Substitutions in a minibinder against a pyridoxamine 5'-phosphate oxidase domain protein

The target is a pyridoxamine 5'-phosphate oxidase N-terminal domain-containing protein from the Microgenomates group.

Target sequence: MIKITDQQKRLIEEKAIALATADLNSTPNVVGVACCKVVDDNKILITDNYMNKTRKNLLENKKIAIAVWSRDEKEGYQFKGMAEYLKSGEWKKMVDSDPDNEGLSHKAAVLITVEEIWDLVSPKLLAAK

Starting binder sequence: SKPRVAKTLRKILAIIPGQPDYAQDALRLIKKYFGDEVDLADFGVSDDELENDDPSDDQKQVLVKKARGAIEAVLALN

In silico complex, binder last:
């Protein structure tokens, strides 16, 4: 059972994260994301402010990976899972009302169900579904 | 609040070299929340640039440079 820890949650919410996606030909794309929150034991909510290639990939390929790290705290984590790109509904309403998204475009919610968690500093698998 | 917005600006600073669309929003946030501490004119930012809803790619790159400077000034004070 996947459970995102409080340490992982704090890092995800305090740092910019790298989000990896791919098209169906396995061509990868990686972007930085500023607005990311843990919303359940195994769910991460990302706000689409200015996605382009990432959005195109997510509409045809739900597989994602996230990396987040802190040099100062000597921590790093990788999350793998499946994303839903949502332009309406409760998750969209949540990104629209989130004060952390004030002044940004918040075009859609990207809801990630986490399937694997890895420690990047002492490399090992921490959790898998 | 100023602390929440400063955290957002720190995250934007980390990504705007590759995400130029964030630059204008960052400058608007600075004007709104830190205008008493940082004068955007000191970074060459005009009101026209802040109000332009459809900047060109070249205009976005100019804004990235200005936004980096302004964000760094805000973070140095906060």
């Amino acid at each position: 059972m996947i459970k995102i820890t409080d340490q992982q949650k704090r890092l995800i919410e305090e740092k910019a994260i790298a989000l990896a996606t791919a098209d169906l030909n396995s061509t990868p794309n990686v972007v930085g994301v500023a607005c990311c929150k843990v919303v359940d034991d195994n769910k991460i909510l990302i706000t689409d402010n200015y996605m382009n290639k990432t959005r195109k990939n997510l509409l045809e390929n739900k597989k994602i990976a996230i990396a987040v790290w802190s040099r100062d705290e000597k921590e790093g984590y990788q999350f793998k899972g499946m994303a839903e790109y949502l332009k309406s509904g409760e998750w969209k309403k949540m990104v629209d009302s989130d004060p952390d998204n004030e002044g940004l475009s918040h075009k859609a919610a990207v809801l990630i169900t986490v399937e694997e968690i890895w420690d990047l500093v002492s490399p090992k698998l921490l959790a898998a579904k | 609040s100023k602390p929440r917005v400063a955290k957002t600006l720190r995250k934007i600073l980390a990504i705007i070299p590759g995400q130029p669309d964030y630059a204008q929003d960052a400058l608007r946030l600075i004007k709104k929340y830190f205008g008493d501490e940082v004068d955007l004119a000191d970074f060459g930012v005009s009101d026209d640039e802040l109000e332009n809803d459809d900047p060109s790619d070249d205009q976005k790159q100019v804004l990235v440079k200005k936004a980096r400077g302004a964000i760094e000034a805000v973070l140095a004070l906060n």

All structures and binding effects here are computed rather than measured, and may be mistaken.

Q: The first trial makes R4M + K11I in the binder's first helix. What happens?

A: The pair is predicted to diminish binding sharply, and no reliable complex emerges. In the parent sequence, Arg4 forms a salt bridge with target Asp100, while Lys11 hydrogen-bonds to the backbone of target Glu13 and Ala34. Neither hydrophobic replacement can make such bonds, but their effects cannot be separated.

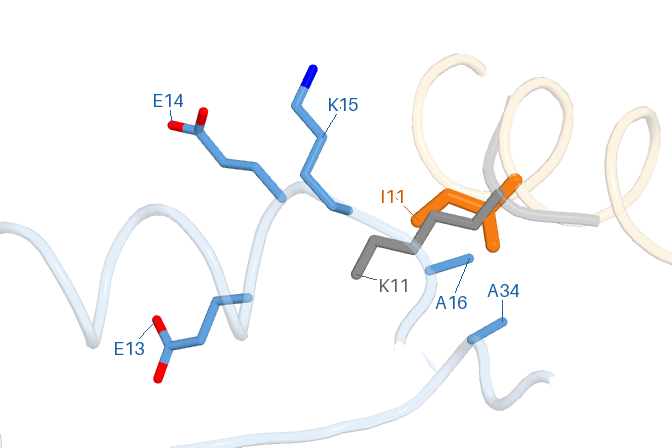
K11I beside target Glu13, Glu14, Lys15 and Ala34, with the old side chain gray, the new one orange and target residues blue. Throughout, dashed lines are the polar contacts of just the one model drawn; the description keeps to bonds found in a majority of the models.

Q: How does R4H + I15L fare?

A: It is far inferior by the score, with no dependable placement on the target. Histidine is shorter than Arg4 and mostly uncharged, while leucine moves the branch point of Ile15, which rests against target Gly32. Either could spoil the fit.

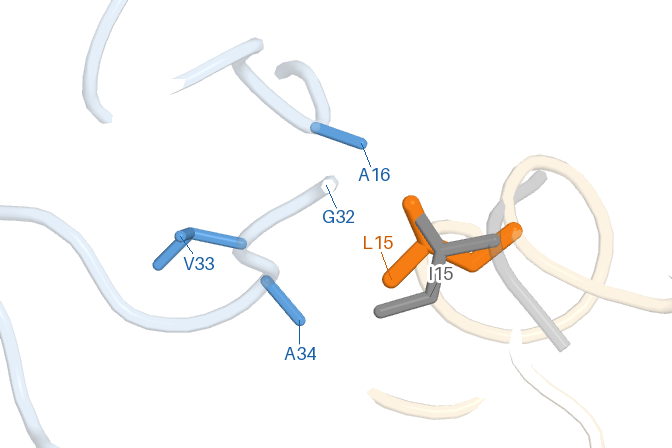
I15L with target Gly32, Val33 and Ala34.

Q: What does L29Q do in the second helix?

A: It is predicted to diminish binding. Leu29 only grazes target Glu102 and Gly103, whereas glutamine hydrogen-bonds to the Glu102 backbone. However, binder Tyr22 loses its hydrogen bond to target Asn49, and binder Asp25 loses contact with Gly103. The new bond may come at the cost of a shifted helix.

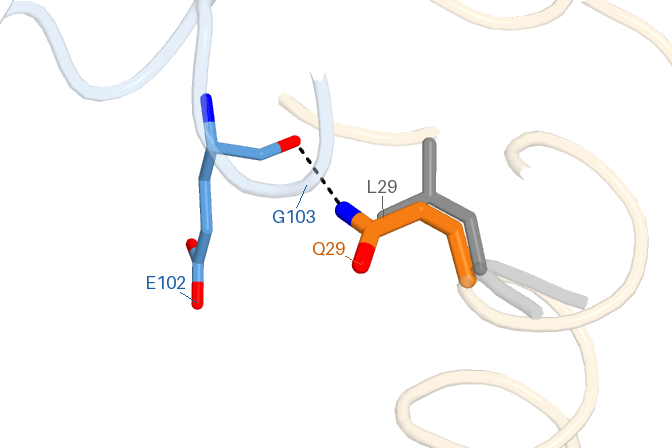
L29Q with target Glu102 and Gly103.

Q: What comes of K7F in the first helix?

A: The variant is far inferior by the score, and its position on the target is uncertain. Lys7 merely brushes target Glu13, so direct contacts explain little. A bulky, neutral ring may suit the acidic Glu13 and Glu14 less than a flexible positive charge does.

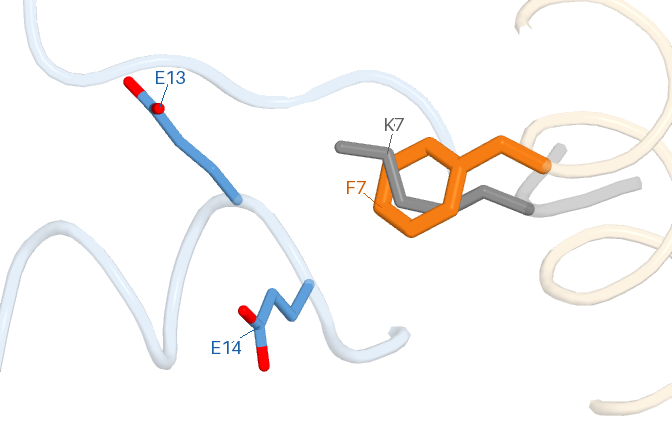
K7F with target Glu13 and Glu14.

Q: What is the result of K11Y + L29Y?

A: Predicted binding falls steeply, leaving no trustworthy complex. Besides making backbone bonds, Lys11 lies along target Glu14, Lys15 and Ala34, a path a rigid ring may not follow. The other tyrosine adds bulk near target Glu102 and could equally be responsible.

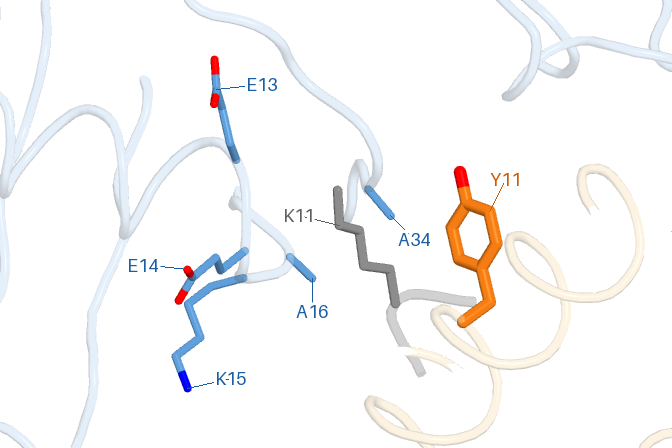
K11Y with target Glu13, Glu14, Lys15 and Ala34.

Q: How does the second helix respond to D21F + Y22I?

A: By the score this variant is much inferior, and it has no convincing binding mode. Asp21 sits against target Tyr50, while Tyr22 hydrogen-bonds to target Asn49 and contacts Tyr50 and Leu104. Isoleucine lacks that ring and hydroxyl, and phenylalanine may crowd Tyr50.

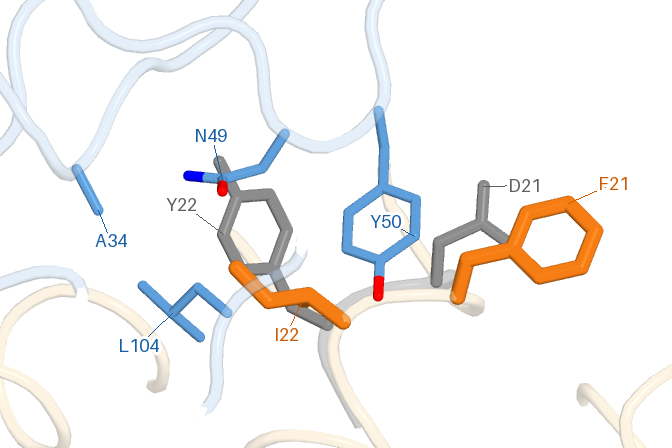
D21F + Y22I with target Asn49, Tyr50 and Leu104.

Q: What follows from R4E + L29P?

A: A large drop in binding is predicted, with no reliable arrangement of the two proteins. Glutamate replaces the Arg4 salt bridge partner with a charge that should repel target Asp100. Proline at binder position 29 could also distort the second helix.

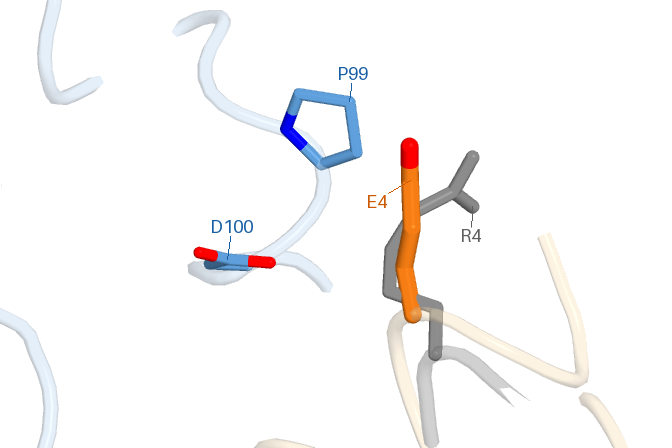
R4E with target Pro99 and Asp100.

Q: And R4K + D21E?

A: This pair is far inferior by the score and cannot be placed with confidence. Both charges are preserved, which suggests that geometry matters. Lysine lacks the broad guanidinium group Arg4 offers target Asp100, and glutamate is one carbon longer than the Asp21 touching target Tyr50.

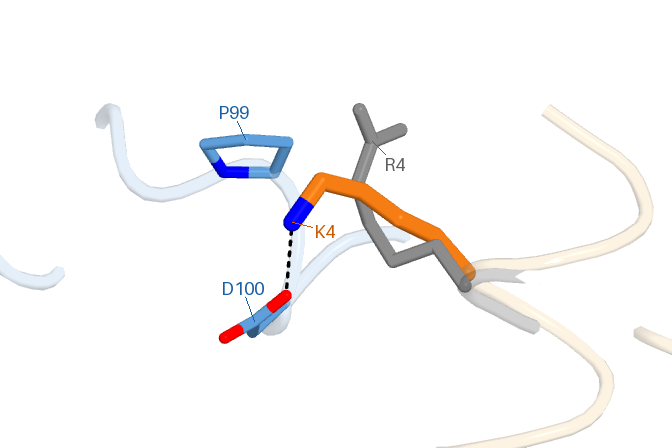
R4K with target Pro99 and Asp100.

Q: What effect does D21T + Y33V have?

A: It is predicted to diminish binding greatly, and the modelled complex is unreliable. Valine cannot reproduce the ring contact or hydrogen bond that Tyr33 makes with target Glu102. Threonine simultaneously puts a branched, neutral side chain near target Tyr50, so the cause remains open.

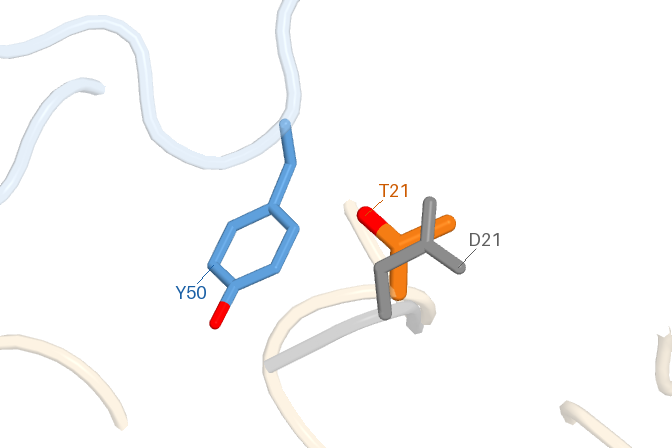
D21T with target Tyr50.

Q: How does D25R in the second helix compare with the parent sequence?

A: It is far inferior by the score, without a credible bound position. Asp25 hydrogen-bonds to target Tyr50 and sits against Gly103 and Leu104. Although the target has acidic residues nearby, arginine may simply be too long for this spot.

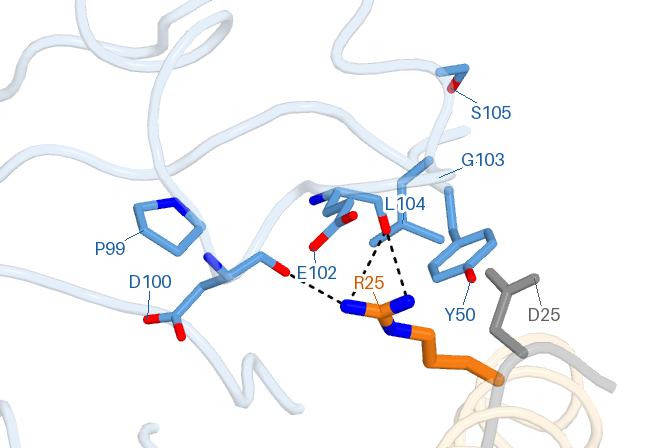
D25R with target Tyr50, Asp100, Glu102, Gly103 and Leu104.

Q: What happens with T8Q + D54N, in the first helix and a loop respectively?

A: The pair is predicted to boost binding and becomes the parent sequence. Thr8 hardly reaches target Asp100 and Leu104, but the longer Gln8 lies against Asp100 and hydrogen-bonds to the backbone of target Ala34 and Asp100. Binder Leu29 settles against target Glu102, although Arg4 loses its Asp100 salt bridge. Binder position 54 has no persistent target contact before or after, so Gln8 is the likelier contributor, but the trial does not isolate it.

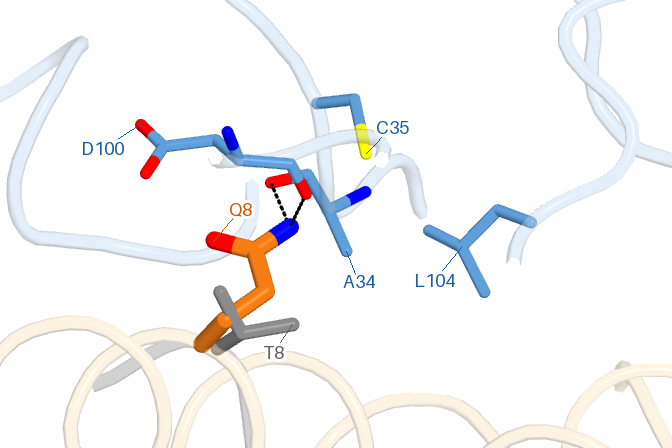
T8Q with target Ala34, Cys35, Asp100 and Leu104.

Q: How does R4Y + L29Y perform?

A: The score rates it far inferior, and no dependable complex forms in the model. Arg4 rests on target Pro99 and Asp100, and Leu29 on target Glu102. Two rings add rigid bulk along this acidic loop while removing a positive charge, and either substitution might disrupt the fit.

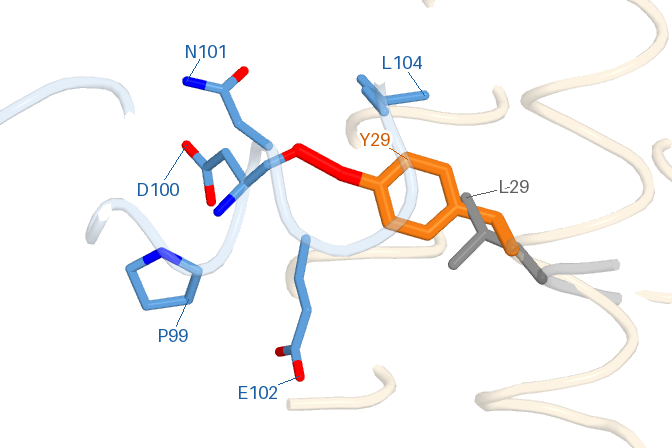
L29Y with target Pro99, Asp100, Glu102 and Leu104.

Q: What about R4Q + I15K?

A: Binding is predicted to diminish markedly, with the binder's placement in doubt. Glutamine removes the positive charge near target Asp100. Lysine brings a charge to where Ile15 covers target Gly32 and Ala34, a small nonpolar patch that probably prefers a hydrophobic partner.

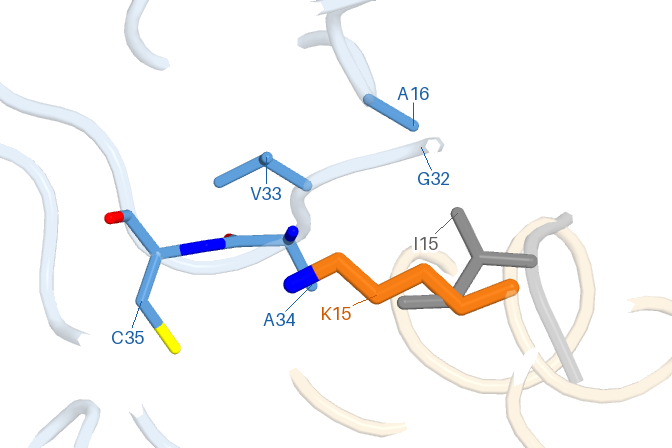
I15K, laid onto the parent sequence's pose, with target Gly32, Val33 and Ala34.

Q: What does D25P do in the second helix?

A: It is far superior by the score and joins T8Q + D54N in the parent sequence. Pro25 keeps the contact with target Leu104 but gives up those with Gly103 and Tyr50, including the hydrogen bond. Binder Arg4 regains its salt bridge with target Asp100, while Tyr22 no longer leans on target Asn49.

Proline often disturbs helices, but is more easily tolerated near their start, as here. A compact, nonpolar ring may suit Leu104 better than either charged residue tried, and it removes a negative charge near the target's acidic loop.

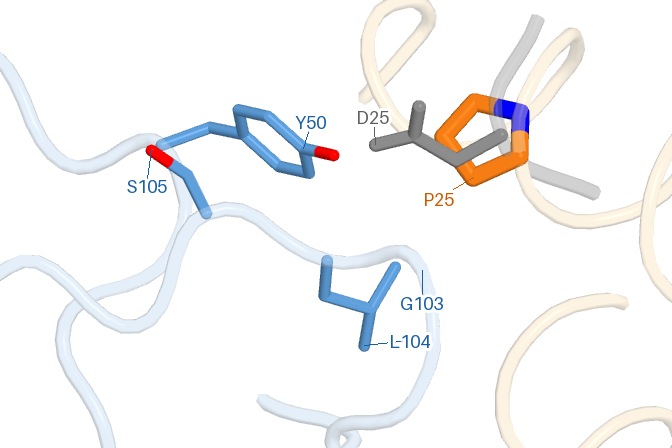
D25P with target Tyr50, Gly103 and Leu104.

Q: What is the effect of Q8L?

A: It is predicted to diminish binding, so the parent sequence stands. Leucine still touches target Asp100 but cannot make Gln8's hydrogen bond to that residue's backbone. Glutamine's combination of reach, flexibility and a polar tip seems to suit the site better.

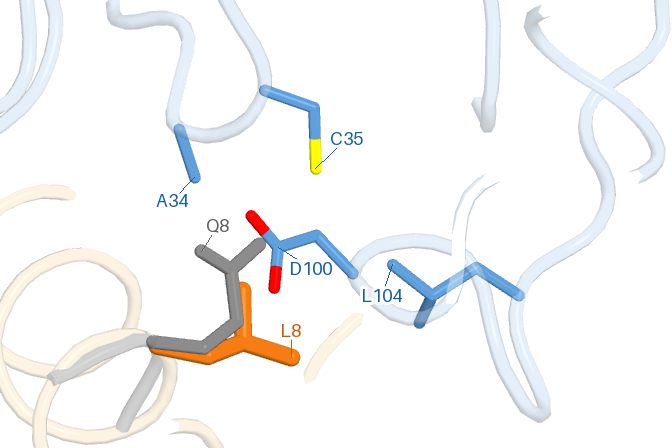
Q8L with target Ala34, Asp100 and Leu104.

Q: How does I12N in the first helix turn out?

A: By the score it is much inferior. Both side chains only skim target Ala34, yet binder Gln8 loses its hydrogen bond to the backbone of target Asp100. The effect may be indirect, with hydrophobic Ile12 helping to hold the helix in position.

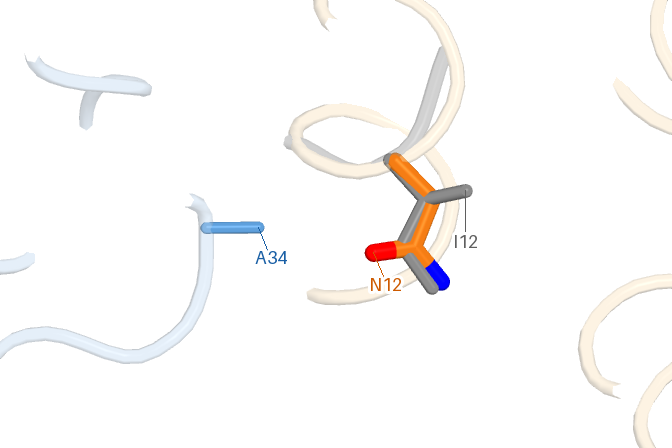
I12N with target Ala34.

Q: What does Q8H bring?

A: It is predicted to diminish binding greatly. Histidine retains both the contact and the backbone hydrogen bond with target Asp100, so that bond alone is not enough. Binder Ile15 gains contact with target Val33, while Arg4 loses a salt bridge to target Glu102. The rigid ring may shift the helix, though these changes do not fully explain so large a drop.

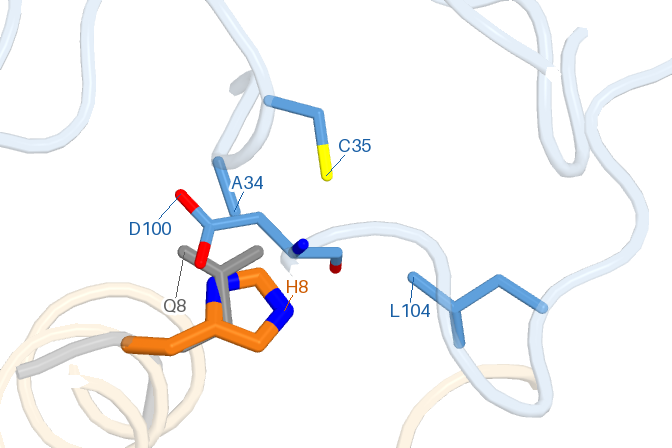
Q8H with target Ala34, Asp100 and Leu104.

The best design overall carries T8Q + D25P + D54N. It is far superior to the starting binder by the score, and its interface is predicted with confidence.

Final binder sequence: SKPRVAKQLRKILAIIPGQPDYAQPALRLIKKYFGDEVDLADFGVSDDELENDNPSDDQKQVLVKKARGAIEAVLALN

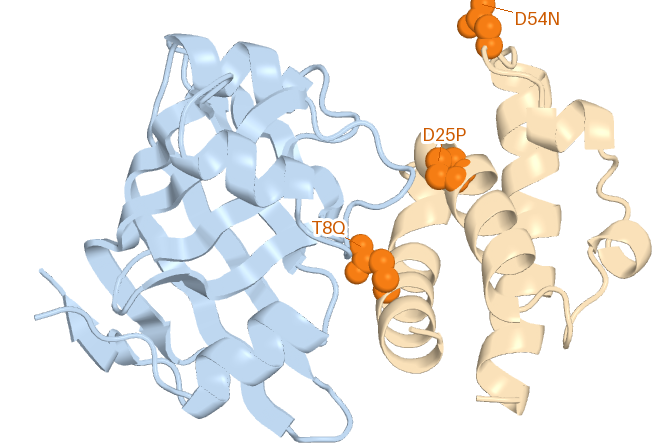
The final complex, with the target pale blue, the binder pale orange and side chains that differ from the start as orange spheres.

The predictions favor a binder that grips the target's loop from Pro99 to Leu104. On the binder's first helix, Arg4 pairs with target Asp100 and Glu102, and flexible, polar Gln8 bonds to the Asp100 backbone. On the second, compact Pro25 meets target Leu104, while hydrophobic Leu29, positive Lys32 and the ring and hydroxyl of Tyr33 gather around Glu102.

Elsewhere, they favor long Lys7 and Lys11 along target Glu14, with Lys11 bonding to the backbone of Glu13 and Ala34, supported by hydrophobic Ile12. Binder Ile15 covers target Gly32 and Ala34, Gln19 bonds to the Gly32 backbone, and Asp21 and Tyr22 meet target Tyr50.

The predictions argue against phenylalanine at binder position 7, leucine or histidine at 8, asparagine at 12, arginine at 25 and glutamine at 29. Every variant that replaces binder residue 4, 11, 15, 21, 22 or 33 also scores far lower, but each carries two substitutions, so the need for any one of those residues is less certain.